The target is a YbjN domain-containing protein from an Actinomycetales bacterium.

Target sequence: MLAQPVTPLTPSRLLTALGVLAPEVHSSPQGNHLIEIDGELVRIEHRPDRPFALTASTRWRRRLPVDHSSAVREFADESNRDLPPTRTSISVTDSGHLEVQVSLTHLVIGGVSDNQLAGWIGRGTNALLTQLGRLDRRFPEPAPLEDT

Its binding site, formed mostly by loops and strands, is a hydrophobic patch with charged residues nearby. The binder is a 93-residue minibinder that meets this site with helices 1 and 3.

Starting binder sequence: HEDDEEDEEHERKLFLEVLNEMIKVLENVLKELKANPNASKELIDKIKKLLKRVKELLEKVKKGEDNEEVEKELVKLNIQIAEIMAEAAKQQQ

The predicted pose of the binder on its target:
């Protein structure tokens, strides 16, 4: 088809590409964009203080107590080693729960064409959702308990 | 804490990937400009100097240079690479 120019990524180009992918884009002045894909909130970020990288991330909905830390960390380590390109990372909240984030980074040093940008965002969001599915299967919701 | 060390290791790996990509980009544009008889010798020399700086930072990262200092230098290099790519694109037309 038509050859598209490879040019530096700009805030307006990123916003345009997100608008094609998602019906609503919620943006901050700091270059964070939120979109919703299949019921999952995905953050797309191109930071002014890290201009060489375009990052997509999402947070796993469950928050496990910190006594699951060893199992979740082992899962994350195996996934990060064996199933690139996503990175699964863990943090501990002030309330003593595990928060799990899945992220993906693209390098945009020489620039990016519009087709490359759209493709990376689409494939990136699909990769994030796939990893959330793996988390769900590895750490399934327990059956509800009733006090009767 | 293993979380903090794992995050620093991952960020270092990212910075190594960025530096390797910077080298690839600069070597490609340098190759293209050397094949162009209208290319500026001054631009070619600028790219060679920038490539040397990128390779030097790569070696510092391999030796454990602090991630915050590396990131500051990466931002500077990225700006200079963008300027060089724009200048090179004008000479390739």
């Amino acid at each position: 088809m038509l050859a598209q120019p490879v040019t530096p990524l700009t805030p307006s180009r990123l916003l345009t590409a997100l608008g094609v992918l998602a019906p609503e884009v919620h943006s901050s002045p700091q270059g964070n964009h939120l979109i919703e894909i299949d019921g999952e909130l995905v953050r797309i970020e191109h930071r002014p203080d890290r201009p060489f990288a375009l990052t997509a991330s999402t947070r796993w909905r469950r928050r496990l107590p910190v006594d699951h830390s060893s199992a979740v960390r082992e899962f994350a380590d195996e996934s990060n080693r064996d199933l690139p390109p996503t990175r699964t990372s863990i943090s501990v909240t002030d309330s003593g729960h595990l928060e799990v984030q899945v992220s993906l980074t693209h390098l945009v040093i020489g620039g990016v064409s519009d087709n490359q940008l759209a493709g990376w965002i689409g494939r990136g969001t699909n990769a994030l959702l796939t990893q959330l599915g793996r988390l769900d299967r590895r750490f399934p919701e327990p059956a509800p308990l009733e006090d009767t | 804490h293993e979380d903090d060390e794992e995050d620093e290791e991952h960020e270092r790996k990212l910075f190594l990937e960025v530096l390797n990509e910077m080298i690839k980009v600069l070597e490609n544009v340098l190759k293209e400009l050397k094949a162009n008889p209208n290319a500026s010798k001054e631009l070619i020399d600028k790219i060679k100097k920038l490539l040397k700086r990128v390779k030097e930072l790569l070696e510092k990262v391999k030796k454990g240079e602090d991630n915050e200092e590396v990131e500051k230098e990466l931002v500077k290099l990225n700006i200079q690479i963008a300027e060089i790519m724009a200048e090179a694109a004008k000479q390739q037309q």

On the target, Pro51, Phe52, Leu107 and Ile109 supply the nonpolar surface, while Arg50, Arg73 and Arg87 pair with acidic side chains of the starting binder. All structures and binding outcomes here are computed, so experiments might show something different. Each round mutates the running best, which at first is the starting design.

## Round 1: E71F

Binder Glu71, on helix 3, forms a salt bridge with target Arg50. Relative to the running best, would E71F be expected to raise or lower binding?

Result: Lower it, most likely, and by a lot. The variant cannot be placed reliably on the target, so its contacts are unknown. Phenylalanine cannot form the salt bridge, which may explain the loss. Glu71 stays.

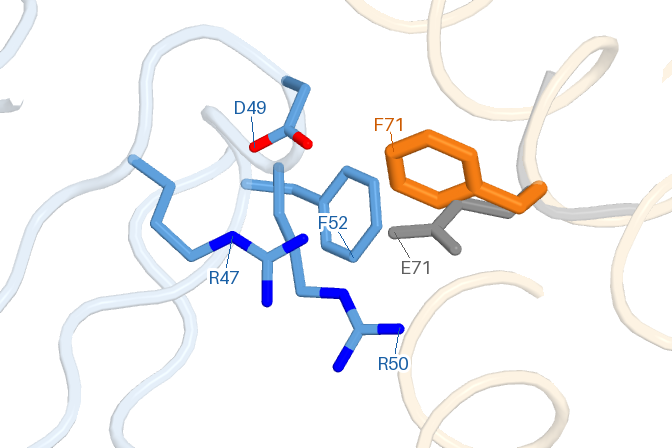
E71F laid onto the earlier pose, with the old side chain in gray, the new one in orange, and target Arg47, Asp49, Arg50 and Phe52 in blue. These views use one predicted model apiece and draw its polar contacts as dashes; a bond that most other predictions lack is treated as absent in the text.

## Round 2: E11L

Binder Glu11 also pairs with target Arg50, from helix 1. After E11L, is the binder predicted to bind more or less avidly?

Result: Apparently neither; predicted binding looks unchanged. Leu11 only grazes the arginine, so this salt bridge seems dispensable. The running best keeps Glu11.

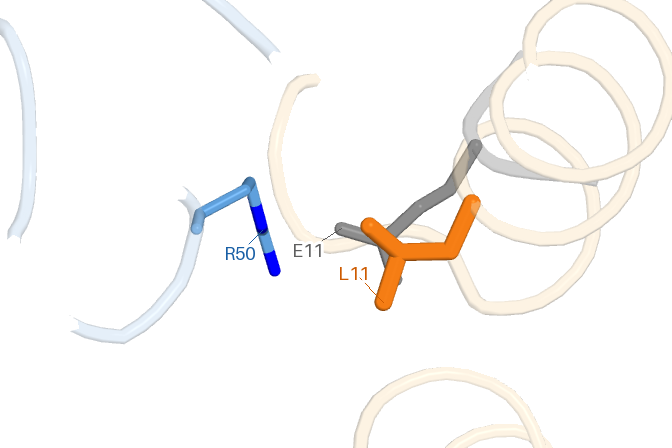
E11L beside target Arg50.

## Round 3: N78I

Binder Asn78, on helix 3, rests against target Phe52. Is N78I likely to hurt the interaction?

Result: Yes, it is predicted to hurt. Ile78 touches target Pro51, Phe52 and Ile109, and binder Val18 now reaches Ile109 too. These added contacts do not explain the decline, though a branched side chain may fit awkwardly between the target's loops. The mutation is dropped.

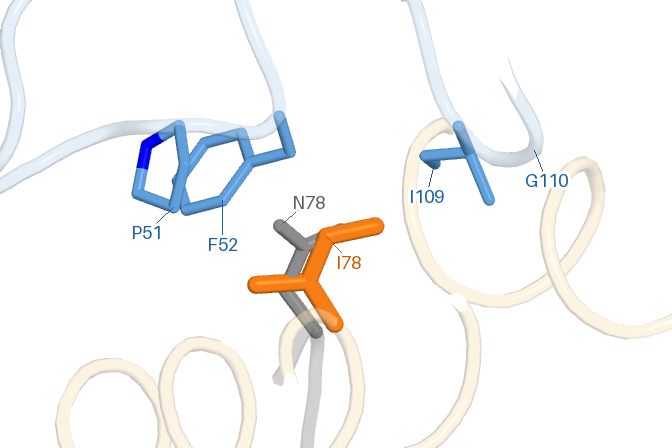
N78I among target Pro51, Phe52, Ile109 and Gly110.

## Round 4: V18W

Binder Val18, on helix 1, sits against target Phe52 and Leu107. What verdict would you give V18W?

Result: Strongly unfavourable; predicted binding goes far down. No dependable bound arrangement emerges. The indole ring is probably too large for the space that valine fills, and Val18 stays.

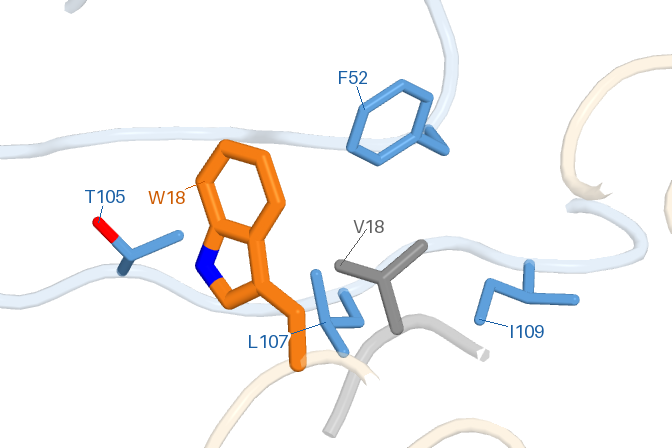
V18W with target Phe52, Thr105, Leu107 and Ile109.

## Round 5: M22F

Binder Met22, on helix 1, leans on target Ile109. What happens to binding if we go with M22F?

Result: Modelled binding gets weaker. Phe22 still meets Ile109, but binder Glu21 loses target Leu107 and binder Ile81 loses target Ile109. A rigid ring may disturb neighbours that flexible methionine accommodates. Met22 is retained.

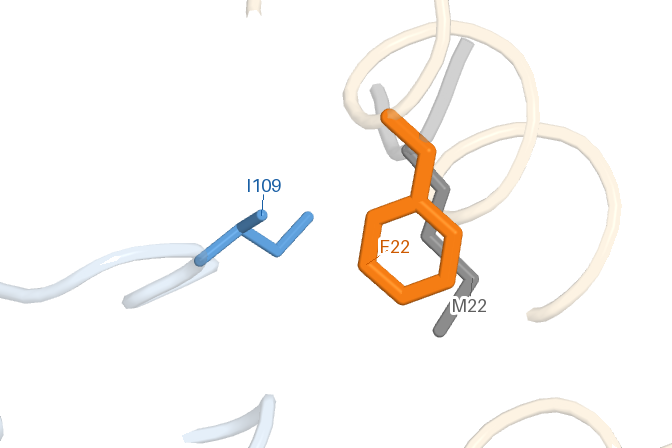
M22F against target Ile109.

## Round 6: I81V/M85L

On binder helix 3, Ile81 contacts target Ile109, and Met85 just brushes target Gly110. Assume I81V/M85L is introduced. Is binding predicted to drop?

Result: Yes, it is predicted to drop. Leu85 settles against Gly110, but Val81 only skims Ile109 and Gly110. Thinner hydrophobic cover on Ile109 is a plausible cause, although the effects of the two mutations cannot be separated. Neither is kept.

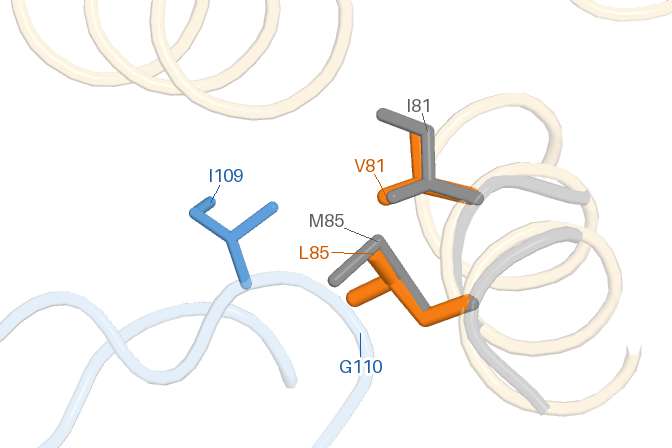
I81V/M85L near target Ile109 and Gly110, with the old binder laid onto the new pose.

## Round 7: E2K

Binder Glu2, at the start of helix 1, has no lasting contact with the target. Would E2K be expected to raise or lower binding?

Result: Neither; binding is expected to stay about the same. Lys2 finds no steady partner either, which probably explains why reversing the charge matters so little. The running best is unchanged.

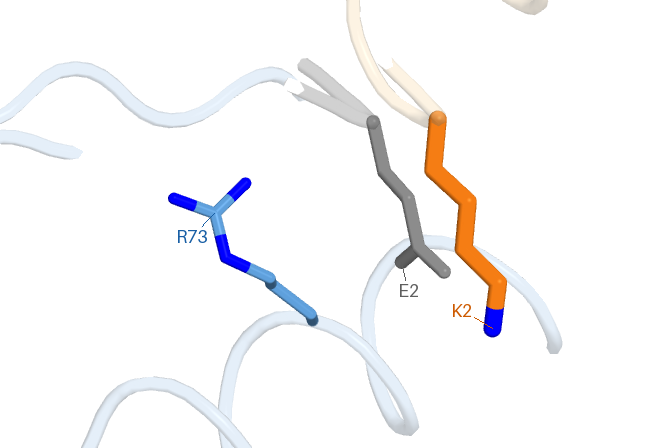
E2K shown with target Arg73.

## Round 8: V75A/M85V

On binder helix 3, Val75 lies against target Pro51, while Met85 lightly touches target Gly110. After V75A/M85V, does the modelled binder bind more or less avidly?

Result: More avidly, the prediction suggests, and this becomes the running best. Ala75 keeps the Pro51 contact, and Val85 has no consistent partner. Binder Glu71 gains a salt bridge with target Arg47, though it also nears the like charge of target Asp49. A smaller residue at 75 may let the helix settle closer to this loop, but neither mutation is tested alone.

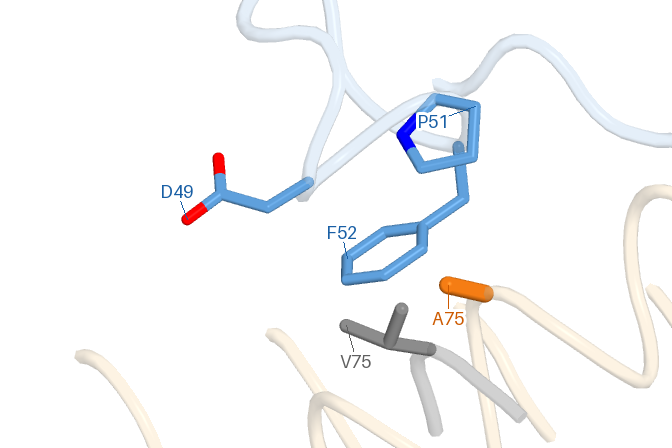
V75A beside target Asp49, Pro51 and Phe52.

## Round 9: A75I/N78S

Binder Ala75 touches target Pro51, and binder Asn78 touches target Phe52. Is A75I/N78S likely to hurt the interaction?

Result: Yes, it is predicted to hurt badly. Ile75 presses on target Asp49 and Pro51, while Ser78 scarcely reaches Pro51. Binder Phe15 loses a contact with target Phe52, binder Glu21 leaves target Leu107, and binder Glu71 no longer pairs with target Arg47. Isoleucine may wedge the helix away from the loop, but this round alone cannot assign blame. The pair is discarded.

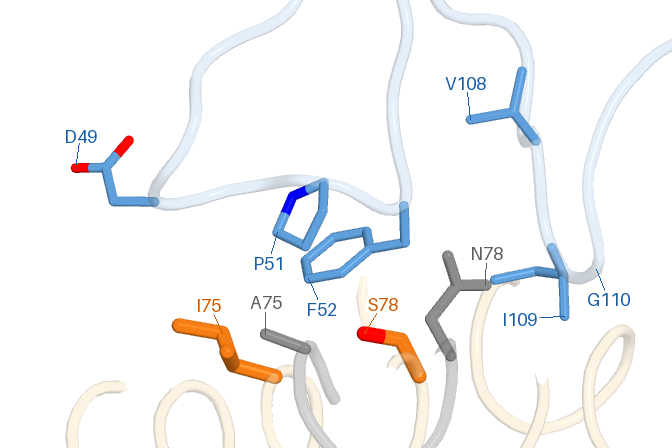
A75I/N78S with target Asp49, Pro51, Phe52 and Val108 to Gly110.

## Round 10: N78I

Binder Asn78 still contacts target Phe52, now with the smaller Ala75 one helical turn away. What verdict would you give N78I in this setting?

Result: Very unfavourable; computed binding falls sharply. Ile78 again meets target Pro51, Phe52 and Ile109. A loss in both backgrounds suggests that fit matters more here than added hydrophobic surface. The running best stands.

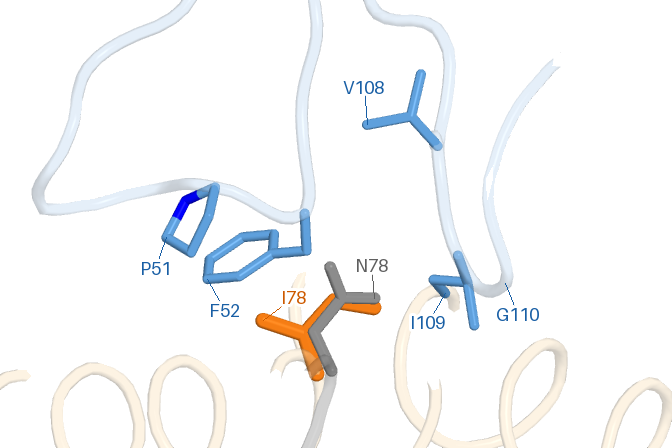
N78I with target Pro51, Phe52 and Val108 to Gly110.

## Round 11: V18I

Binder Val18 nestles against target Phe52 and Leu107. What happens to binding with V18I, which adds a single carbon?

Result: Predicted binding gets much weaker. Ile18 keeps both partners, and binder Glu17 picks up Leu107. However, binder Phe15 parts from target Phe52, and binder Glu71 from target Arg47. Together with V18W, this suggests a snug space where extra bulk shifts the whole binder. Val18 remains.

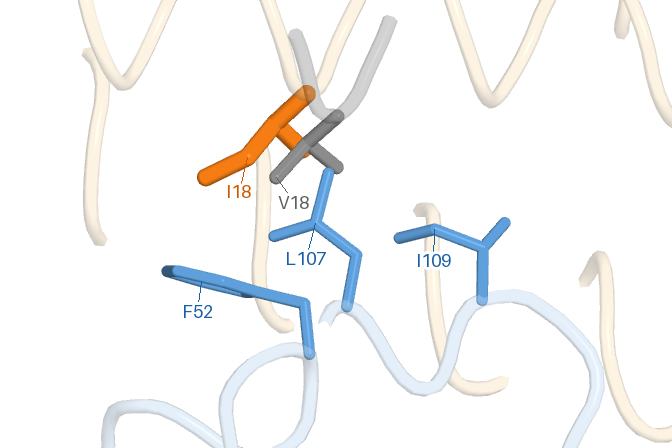
V18I against target Phe52, Leu107 and Ile109.

## Round 12: A82N

In the running best, Ala82 on helix 3 rests on target Gly110. Assume A82N is introduced. Is binding predicted to drop?

Result: No, it is predicted to rise, and A82N is carried forward. Asn82 stays against Gly110, hydrogen-bonds to its backbone and also reaches target Pro8. Glycine leaves its backbone accessible, so an amide anchored there is a likely source of the gain.

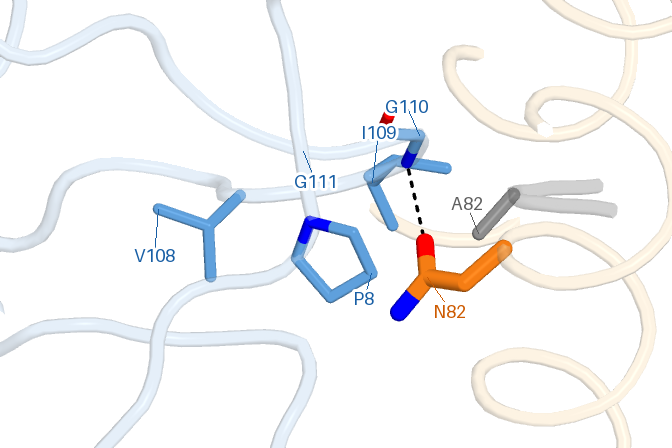
A82N with target Pro8 and the loop from Val108 to Gly111.

## Round 13: N78S

Binder Asn78 now touches both Pro51 and Phe52 of the target. Relative to the running best, would N78S be expected to raise or lower binding?

Result: Raise it, according to the prediction, making this the running best. Ser78 contacts only Phe52, so added contact is not the explanation; a smaller side chain may relieve crowding. This points to A75I as the problem in round 9, though Asn82 is absent from that variant.

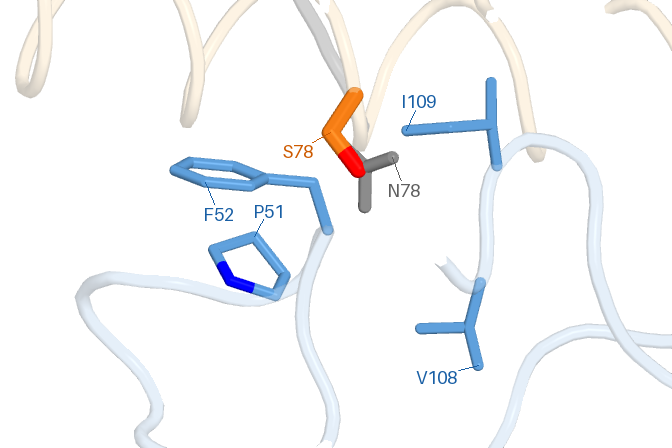
N78S among target Pro51, Phe52, Val108 and Ile109.

## Round 14: L19A

Binder Leu19, on helix 1, makes no persistent contact with the target. After L19A, is binding expected to be more or less avid?

Result: Apparently neither; computed binding looks level. Ala19 also stays off the target, which may be why trimming it matters little. Binder Ile79 gains a contact with target Pro51, to no evident benefit. The mutation is not adopted.

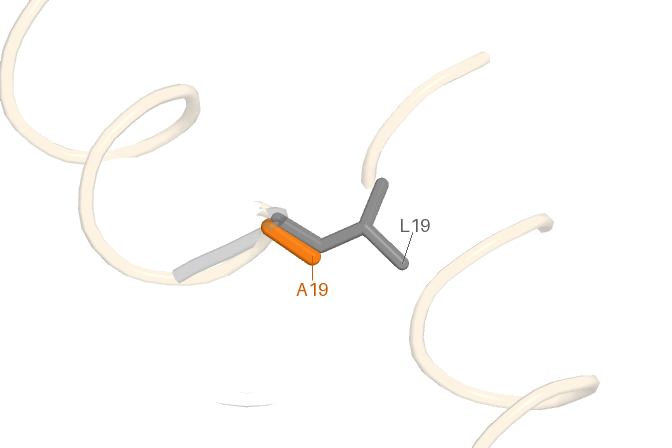
L19A, with no target residue near enough to be drawn.

## Round 15: D3M

Binder Asp3, on helix 1, forms a salt bridge with target Arg73 in the starting design but hardly reaches it in the running best. Is D3M likely to hurt the interaction?

Result: No, the predicted interaction stays about the same. Met3 has no stable target contact, and there is probably little left to lose at this position. Asp3 is kept.

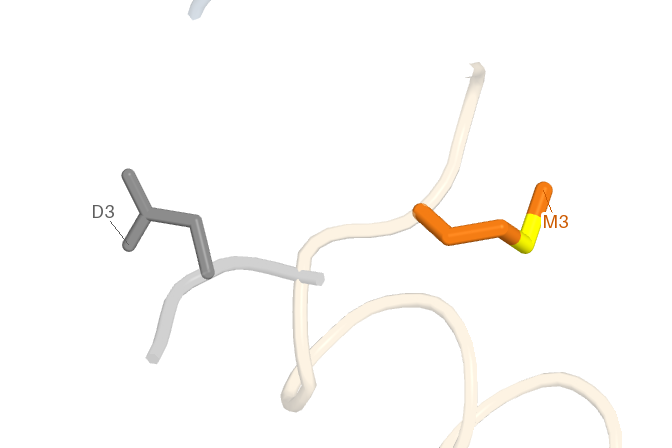
D3M, with the old binder laid onto the new pose and no target residue close enough to show.

## The resulting design

The overall best is V75A/N78S/A82N/M85V. It is predicted to bind far better than the starting design, and its interface is modelled with confidence.

Final binder sequence: HEDDEEDEEHERKLFLEVLNEMIKVLENVLKELKANPNASKELIDKIKKLLKRVKELLEKVKKGEDNEEVEKELAKLSIQINEIVAEAAKQQQ

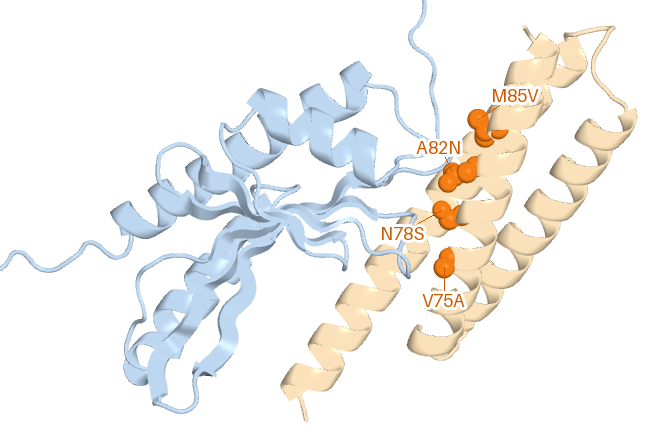
The final complex, with the target in pale blue, the binder in pale orange and the side chains that differ from the start as orange spheres.

## What this target wants

The predictions favour closely fitted cover of the hydrophobic patch. Binder Phe15, Val18 and Leu74 meet target Phe52; binder Val18 and Glu21 meet target Leu107; and those two join binder Met22, Val25 and Ile81 around target Ile109. Among the side chains tried, valine is preferred at binder position 18 and flexible methionine at 22, and Ile81 is probably worth keeping at full length.

Where binder helix 3 faces the target's loops, the favoured design has small residues: serine at 78 and alanine at 75, though the latter is never tested alone. Binder Val85 ends up against target Gly110, with its own contribution unresolved.

The best-supported polar anchors are binder Glu71, whose carboxylate pairs with target Arg47 and Arg50, and binder Asn82, whose amide bonds to the backbone of target Gly110. Binder His10 hydrogen-bonds to target Arg87 but is untested. The mutations tried at binder positions 2, 3, 11 and 19 make little predicted difference.

The predictions argue against enlarging binder Val18, placing an aromatic ring at 22 or 71, or putting isoleucine at 78 and probably at 75. At this site they favour side chains that fit the available space over those that simply add hydrophobic bulk.